# Substitutions in a minibinder against an RND transporter

The target was an RND transporter from Pseudomonadota.

Target sequence: MKKLLIAGLLGSCLSLSAHASDEHAGHHGAVQTEASMSQGEVRKVDMASGKVTLRHGPIANLGMPPMTMVFTAKDKSQLEGLAVGDKVQFAADKEGSQYVVTELKAAD

Starting binder sequence: SAELTFDEIMDVTEDVMEEFVDELSSAELFEIDREFRRLVRRRGLEAALAEMFRRAGRKSAAWVRFFERLERRLREKARRKAQ

A model of the two together, with the target as the first chain:
Amino acid sequence: MKKLLIAGLLGSCLSLSAHASDEHAGHHGAVQTEASMSQGEVRKVDMASGKVTLRHGPIANLGMPPMTMVFTAKDKSQLEGLAVGDKVQFAADKEGSQYVVTELKAAD
Amino acid sequence: SAELTFDEIMDVTEDVMEEFVDELSSAELFEIDREFRRLVRRRGLEAALAEMFRRAGRKSAAWVRFFERLERRLREKARRKAQ
Repeated sequence: MKKLLIAGLLGSCLSLSAHASDEHAGHHGAVQTEASMSQGEVRKVDMASGKVTLRHGPIANLGMPPMTMVFTAKDKSQLEGLAVGDKVQFAADKEGSQYVVTELKAAD
Repeated sequence: SAELTFDEIMDVTEDVMEEFVDELSSAELFEIDREFRRLVRRRGLEAALAEMFRRAGRKSAAWVRFFERLERRLREKARRKAQ
């Protein structure tokens, strides 16, 4: 395999900056769709503390790469029926010093 | 040691993080992942571990235990890979 050092920097990515300035776009569409929710696998469920450990893909609104982390469920009932190994779709947010799951559902 | 790939290093790191979810907060786990990942990329594994051990001594005993276990697991993986 070859390592290519390409100075293929194109100024055409200027269009990306227009998204943030136009219509408060950082707030709209992507979070509202099921396709924009994050994906993860349940690694541990702690019903007593209302916490779930997820090995998850990227979480765009938090700037998180794929990693394993503990989330607090805003409503403990969201964790009912979850088992280790379950695939889930979820929305996450930072509330104060905690990371929380605001929505969670089975992905099958 | 230097024989592990970045992906192998981070896989082991995530396994150890899962073991520490009751001892470290989510903010601490995120900080550990972000800073260790950055240091491994920029300075390599040994320098990254040395720096994180220095930081851990100023944080908490749980941080020190995390990196002690991580270092042990990484050494074991490197030895098995070298066979």

All structures and binding outcomes here were computed, with no affinity measurements behind them.

## Candidate 1: D22E and L29Y

Binder Asp22, on helix 1, formed a salt bridge with target Lys44, while Leu29, on helix 2, grazed target Met67. D22E with L29Y left a weaker predicted binder, so the starting sequence remained the working design. The complex could not be modelled reliably, and either added length or added bulk could have been responsible.

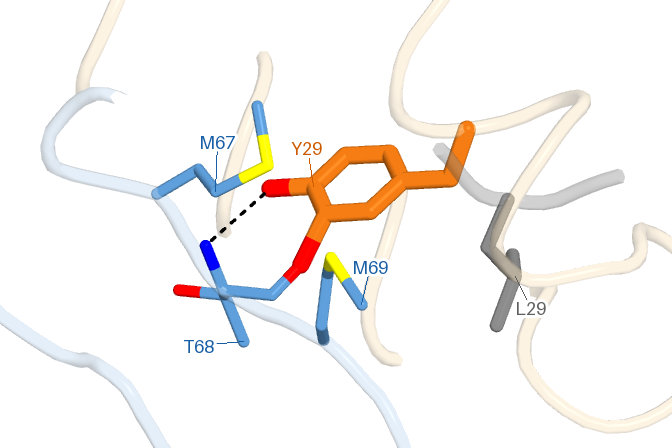
L29Y near target Met67, Thr68 and Met69, with the old side chain gray, the new one orange and target residues blue. In every panel, a dashed line is a polar contact in that particular model; some don't hold up in repeat predictions, and the text doesn't count them.

## Candidate 2: E18D and D22A

Binder Glu18, on helix 1, lay against target Arg43 and formed a salt bridge with it; Asp22 paired with target Lys44. Introducing E18D and D22A brought a decline in predicted binding. The pose was uncertain, but shortening one acid and removing the other may have compromised both pairings.

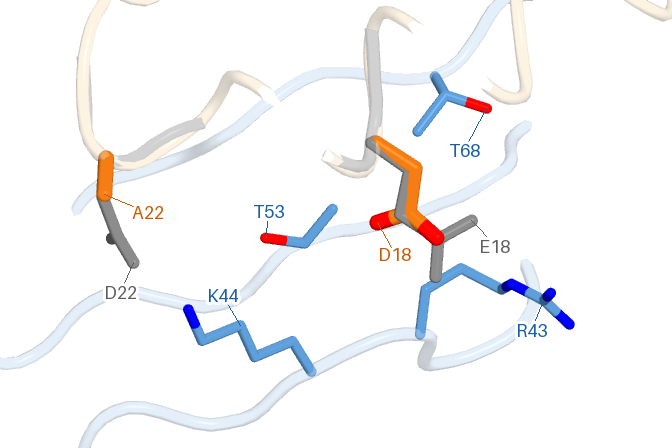
E18D and D22A near target Arg43 and Lys44.

## Candidate 3: E18M

This substitution changed only Glu18, the partner of target Arg43. The variant was predicted to bind less avidly than the working design. No dependable pose emerged. Methionine has comparable reach but no charge, suggesting that the carboxylate mattered.

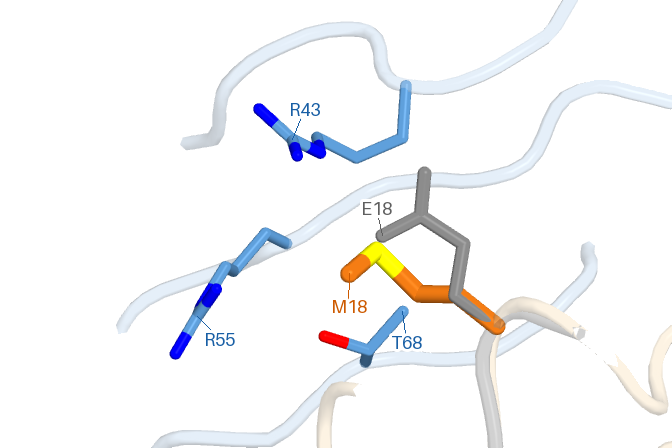
E18M near target Arg43, Arg55 and Thr68.

## Candidate 4: E18L and F30I

Binder Glu18 paired with target Arg43, and Phe30, on helix 2, rested against target Met64 and Met67. Engineered into the working design, E18L and F30I loosened predicted binding. The binder could not be placed with confidence, and the loss of charge could not be separated from the loss of the aromatic ring.

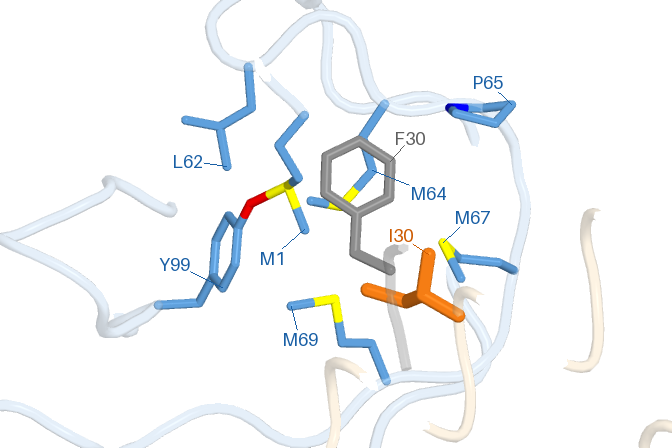
F30I near target Met64, Pro65 and Met67.

## Candidate 5: E18V

Valine replaced the binder glutamate that engaged target Arg43. Grafting E18V onto the working design weakened its modelled grip. The pose was again unresolved. Like methionine, valine cannot form a salt bridge, which plausibly explained both declines.

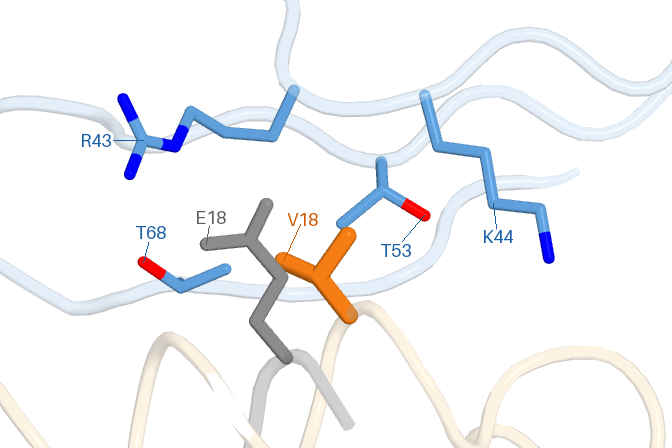
E18V near target Arg43, Lys44 and Thr53.

## Candidate 6: E14Y

Binder Glu14, on helix 1, leaned on target Met67. E14Y left a roughly equal predicted binder and was not retained. Tyr14 kept that contact in a shifted pose, where binder Glu18 reached target Thr68 and binder Arg37 reached target Pro65. However, binder Asp11 lost its salt bridge to target Arg55, and Phe30 left target Met67. These gains and losses may have cancelled.

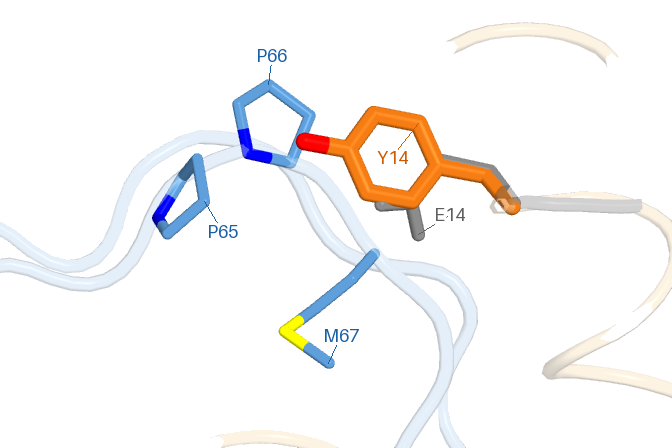
E14Y near target Pro65, Pro66 and Met67.

## Candidate 7: E14V and V21M

On binder helix 1, Glu14 touched target Met67 and Val21 touched target Val70. Introducing E14V and V21M reduced computed binding. With no trustworthy pose, the cause remained open: Val14 may have been too short, or Met21 too large.

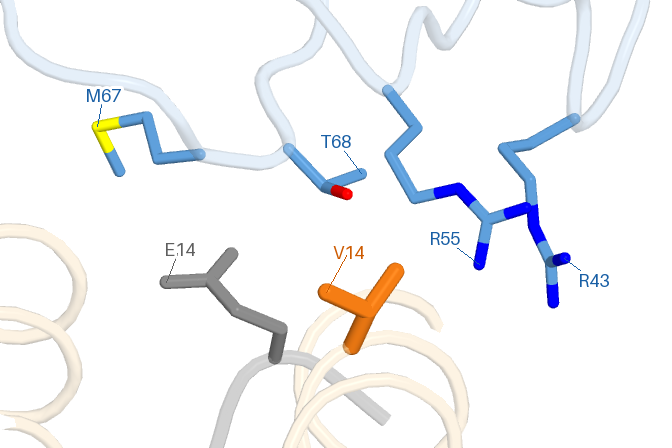
E14V near target Arg55, Met67 and Thr68.

## Candidate 8: E14V and S26M

Binder Glu14 contacted target Met67, while Ser26, on helix 2, sat against target Met69 and hydrogen-bonded to the backbone of target Val70. The double variant was expected to bind less avidly than the working design. Its placement was uncertain. Methionine lacks serine's hydroxyl, although Val14, shared with the previous candidate, was also suspect.

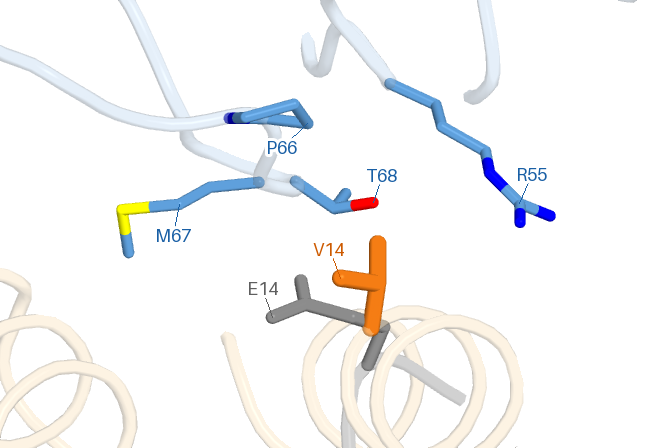
E14V near target Pro66, Met67 and Thr68.

## Candidate 9: S26F

Here binder Ser26, which contacted target Met69 and the Val70 backbone, was replaced alone. Engineered into the working design, S26F roughly preserved predicted binding and was not carried forward. The binder adopted a different pose, with Phe26 against target Met64 and Tyr99. New hydrophobic packing may have offset the lost hydrogen bond.

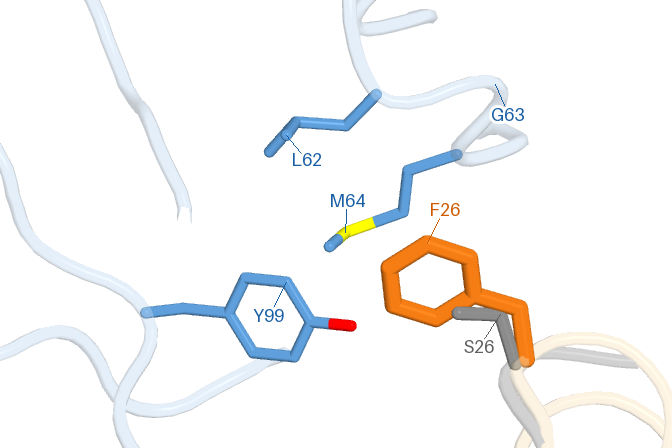
S26F near target Met64 and Tyr99.

## Candidate 10: A2S and F53L

Neither binder Ala2, in a loop, nor binder Phe53, on helix 3, made a persistent target contact. Grafting A2S and F53L onto the working design improved its predicted grip, and this candidate became the working design. Both new residues also lacked steady target contacts, but the pose shifted and binder Arg37 met target Pro65. The effect was presumably indirect, and the contacts did not reveal which substitution caused it.

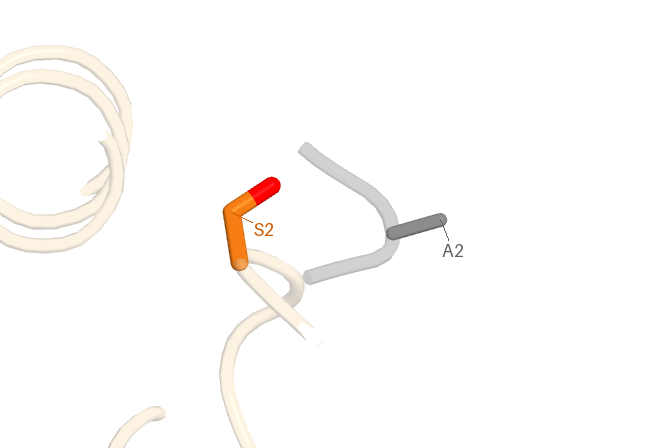
A2S, with no target residue close enough to be drawn.

## Candidate 11: E18N and D33G

Binder Glu18 paired with target Arg43, and Asp33, on helix 2, lay against target Met67. E18N with D33G left a much weaker predicted binder, without a reliable pose. Asparagine removed the charge, while glycine removed a side chain and tends to destabilize helices; both may have contributed.

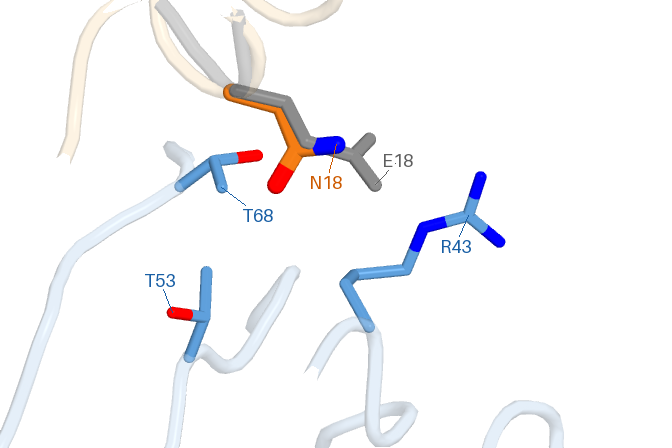
E18N near target Arg43, Thr53 and Thr68.

## Candidate 12: D11S and S26R

Binder Asp11 formed a salt bridge with target Arg55. Ser26 now touched target Tyr99 as well as Met69 and the Val70 backbone. Introducing D11S and S26R caused a steep decline in predicted binding. No pose was well supported. Removing an acid and adding arginine may both have been unfavorable against this basic site.

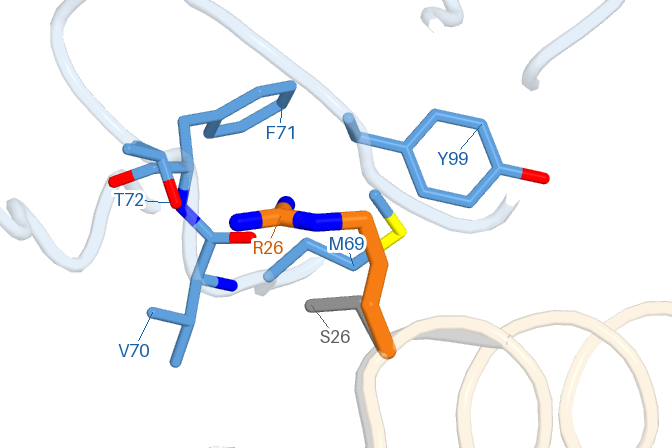
S26R near target Met69, Val70 and Tyr99.

## Candidate 13: D15Y and L29W

Binder Asp15, on helix 1, also paired with target Arg55, while Leu29 brushed target Met67 and Thr68. The D15Y/L29W variant was predicted to bind far less avidly than the working design. Its arrangement on the target was unclear. A lost salt bridge, crowding by the large rings, or both could have been the cause.

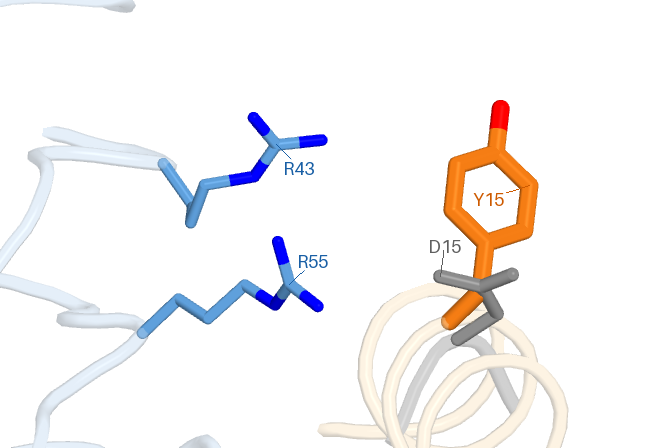
D15Y near target Arg43 and Arg55.

## Candidate 14: F30Y and D33Y

Binder Phe30 contacted target Met64 and Met67, and Asp33 also touched Met67. Engineered into the working design, F30Y and D33Y loosened computed binding. The model did not settle on a pose. The tyrosines may have been too bulky, or their hydroxyls poorly suited to this nonpolar patch.

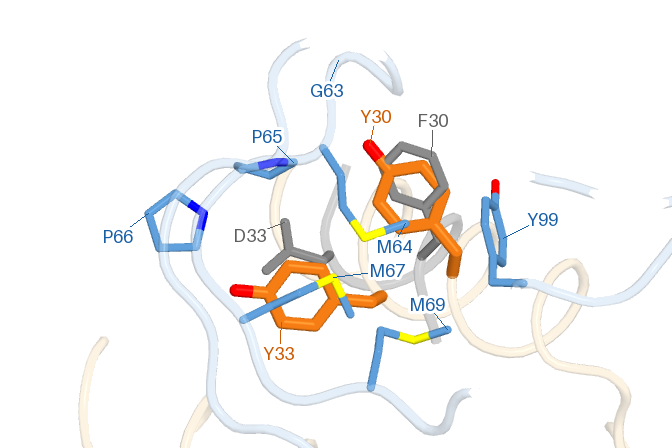
F30Y and D33Y near target Met64, Pro65 and Met67.

## Candidate 15: A27E and D33M

On binder helix 2, Ala27 only skimmed target Tyr99, and Asp33 lay against target Met67. Grafting A27E and D33M onto the working design greatly improved its predicted grip, and both were carried forward.

Glu27 formed a salt bridge with target Lys94 and rested on Tyr99, while Met33 covered target Pro65 and Met67. As the pose shifted, binder Glu14 hydrogen-bonded to target Thr68, binder Met17 reached target Met67, and binder Phe30 reached target Pro65. Binder Arg37 lost a hydrogen bond to the backbone of target Pro66. The new charge pair and a flexible, nonpolar side chain in place of an acid could each have helped, but neither was tested alone.

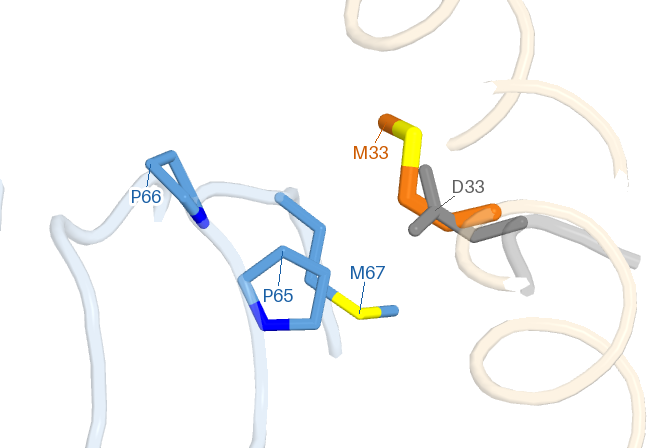
D33M near target Pro65, Pro66 and Met67.

## Candidate 16: E14M

Binder Glu14 now lay against target Arg55 and Met67, with a salt bridge to Arg55 and hydrogen bonds to target Thr68, including its backbone. E14M left a stronger predicted binder and was retained. In a shifted pose, Met14 nestled against target Arg55, Pro66 and Met67, and its backbone hydrogen-bonded to Thr68. Better packing apparently outweighed the lost salt bridge, perhaps because binder Asp11 and Asp15 still paired with Arg55.

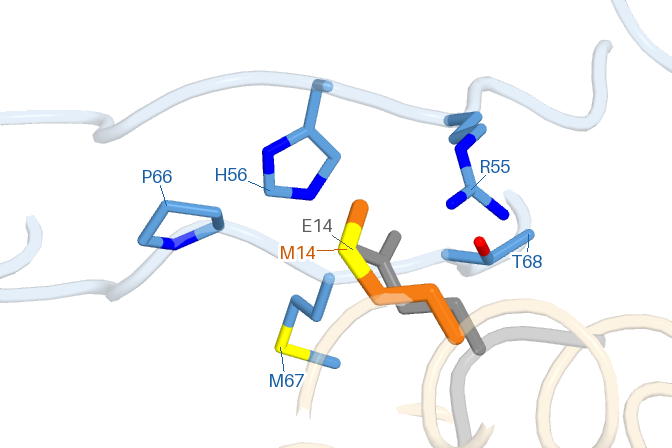
E14M near target Arg55, Pro66, Met67 and Thr68.

## The final design and what the predictions favored

Candidate 16 was the best overall, carrying A2S, E14M, A27E, D33M and F53L. It was predicted to bind far better than the starting design, with a confidently modelled interface.

Final binder sequence: SSELTFDEIMDVTMDVMEEFVDELSSEELFEIMREFRRLVRRRGLEAALAEMLRRAGRKSAAWVRFFERLERRLREKARRKAQ

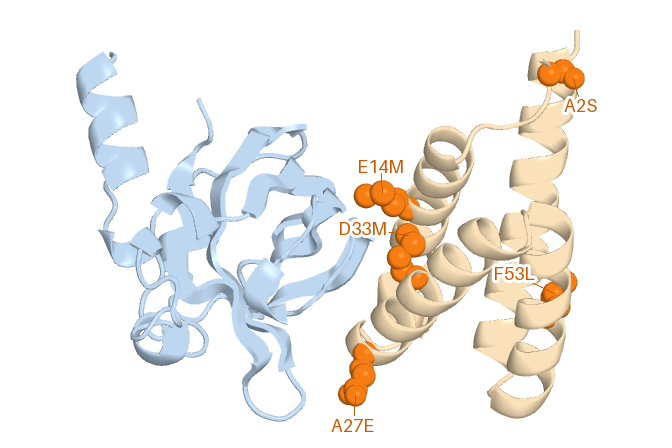
The final complex, with the target pale blue, the binder pale orange and side chains that differ from the start as orange spheres.

The predictions favored acids facing the basic residues on the target's strands: binder Asp11 and Asp15 at Arg55, Glu18 at Arg43, and Glu27 at Lys94. The evidence was clearest for Glu18, since every candidate replacing it fared worse, including the single substitutions. Binder Asp22's initial pairing with target Lys44 was absent from the final interface.

Around target Met67 and the preceding Gly63–Pro66 loop, the models favored nonpolar packing from flexible methionines at binder positions 14, 17 and 33 and from Phe30, with Arg37 also resting on target Pro65. Binder Val21 and the small, polar Ser26 engaged target Val70; phenylalanine at position 26 was tolerated, but in a different pose.

The predictions chiefly argued against removing the acids facing target Arg43 and Arg55. On less certain evidence from paired substitutions, they also disfavored valine at binder position 14, methionine at 21, methionine or arginine at 26, large aromatics at 29, isoleucine or tyrosine at 30, and glycine or tyrosine at 33.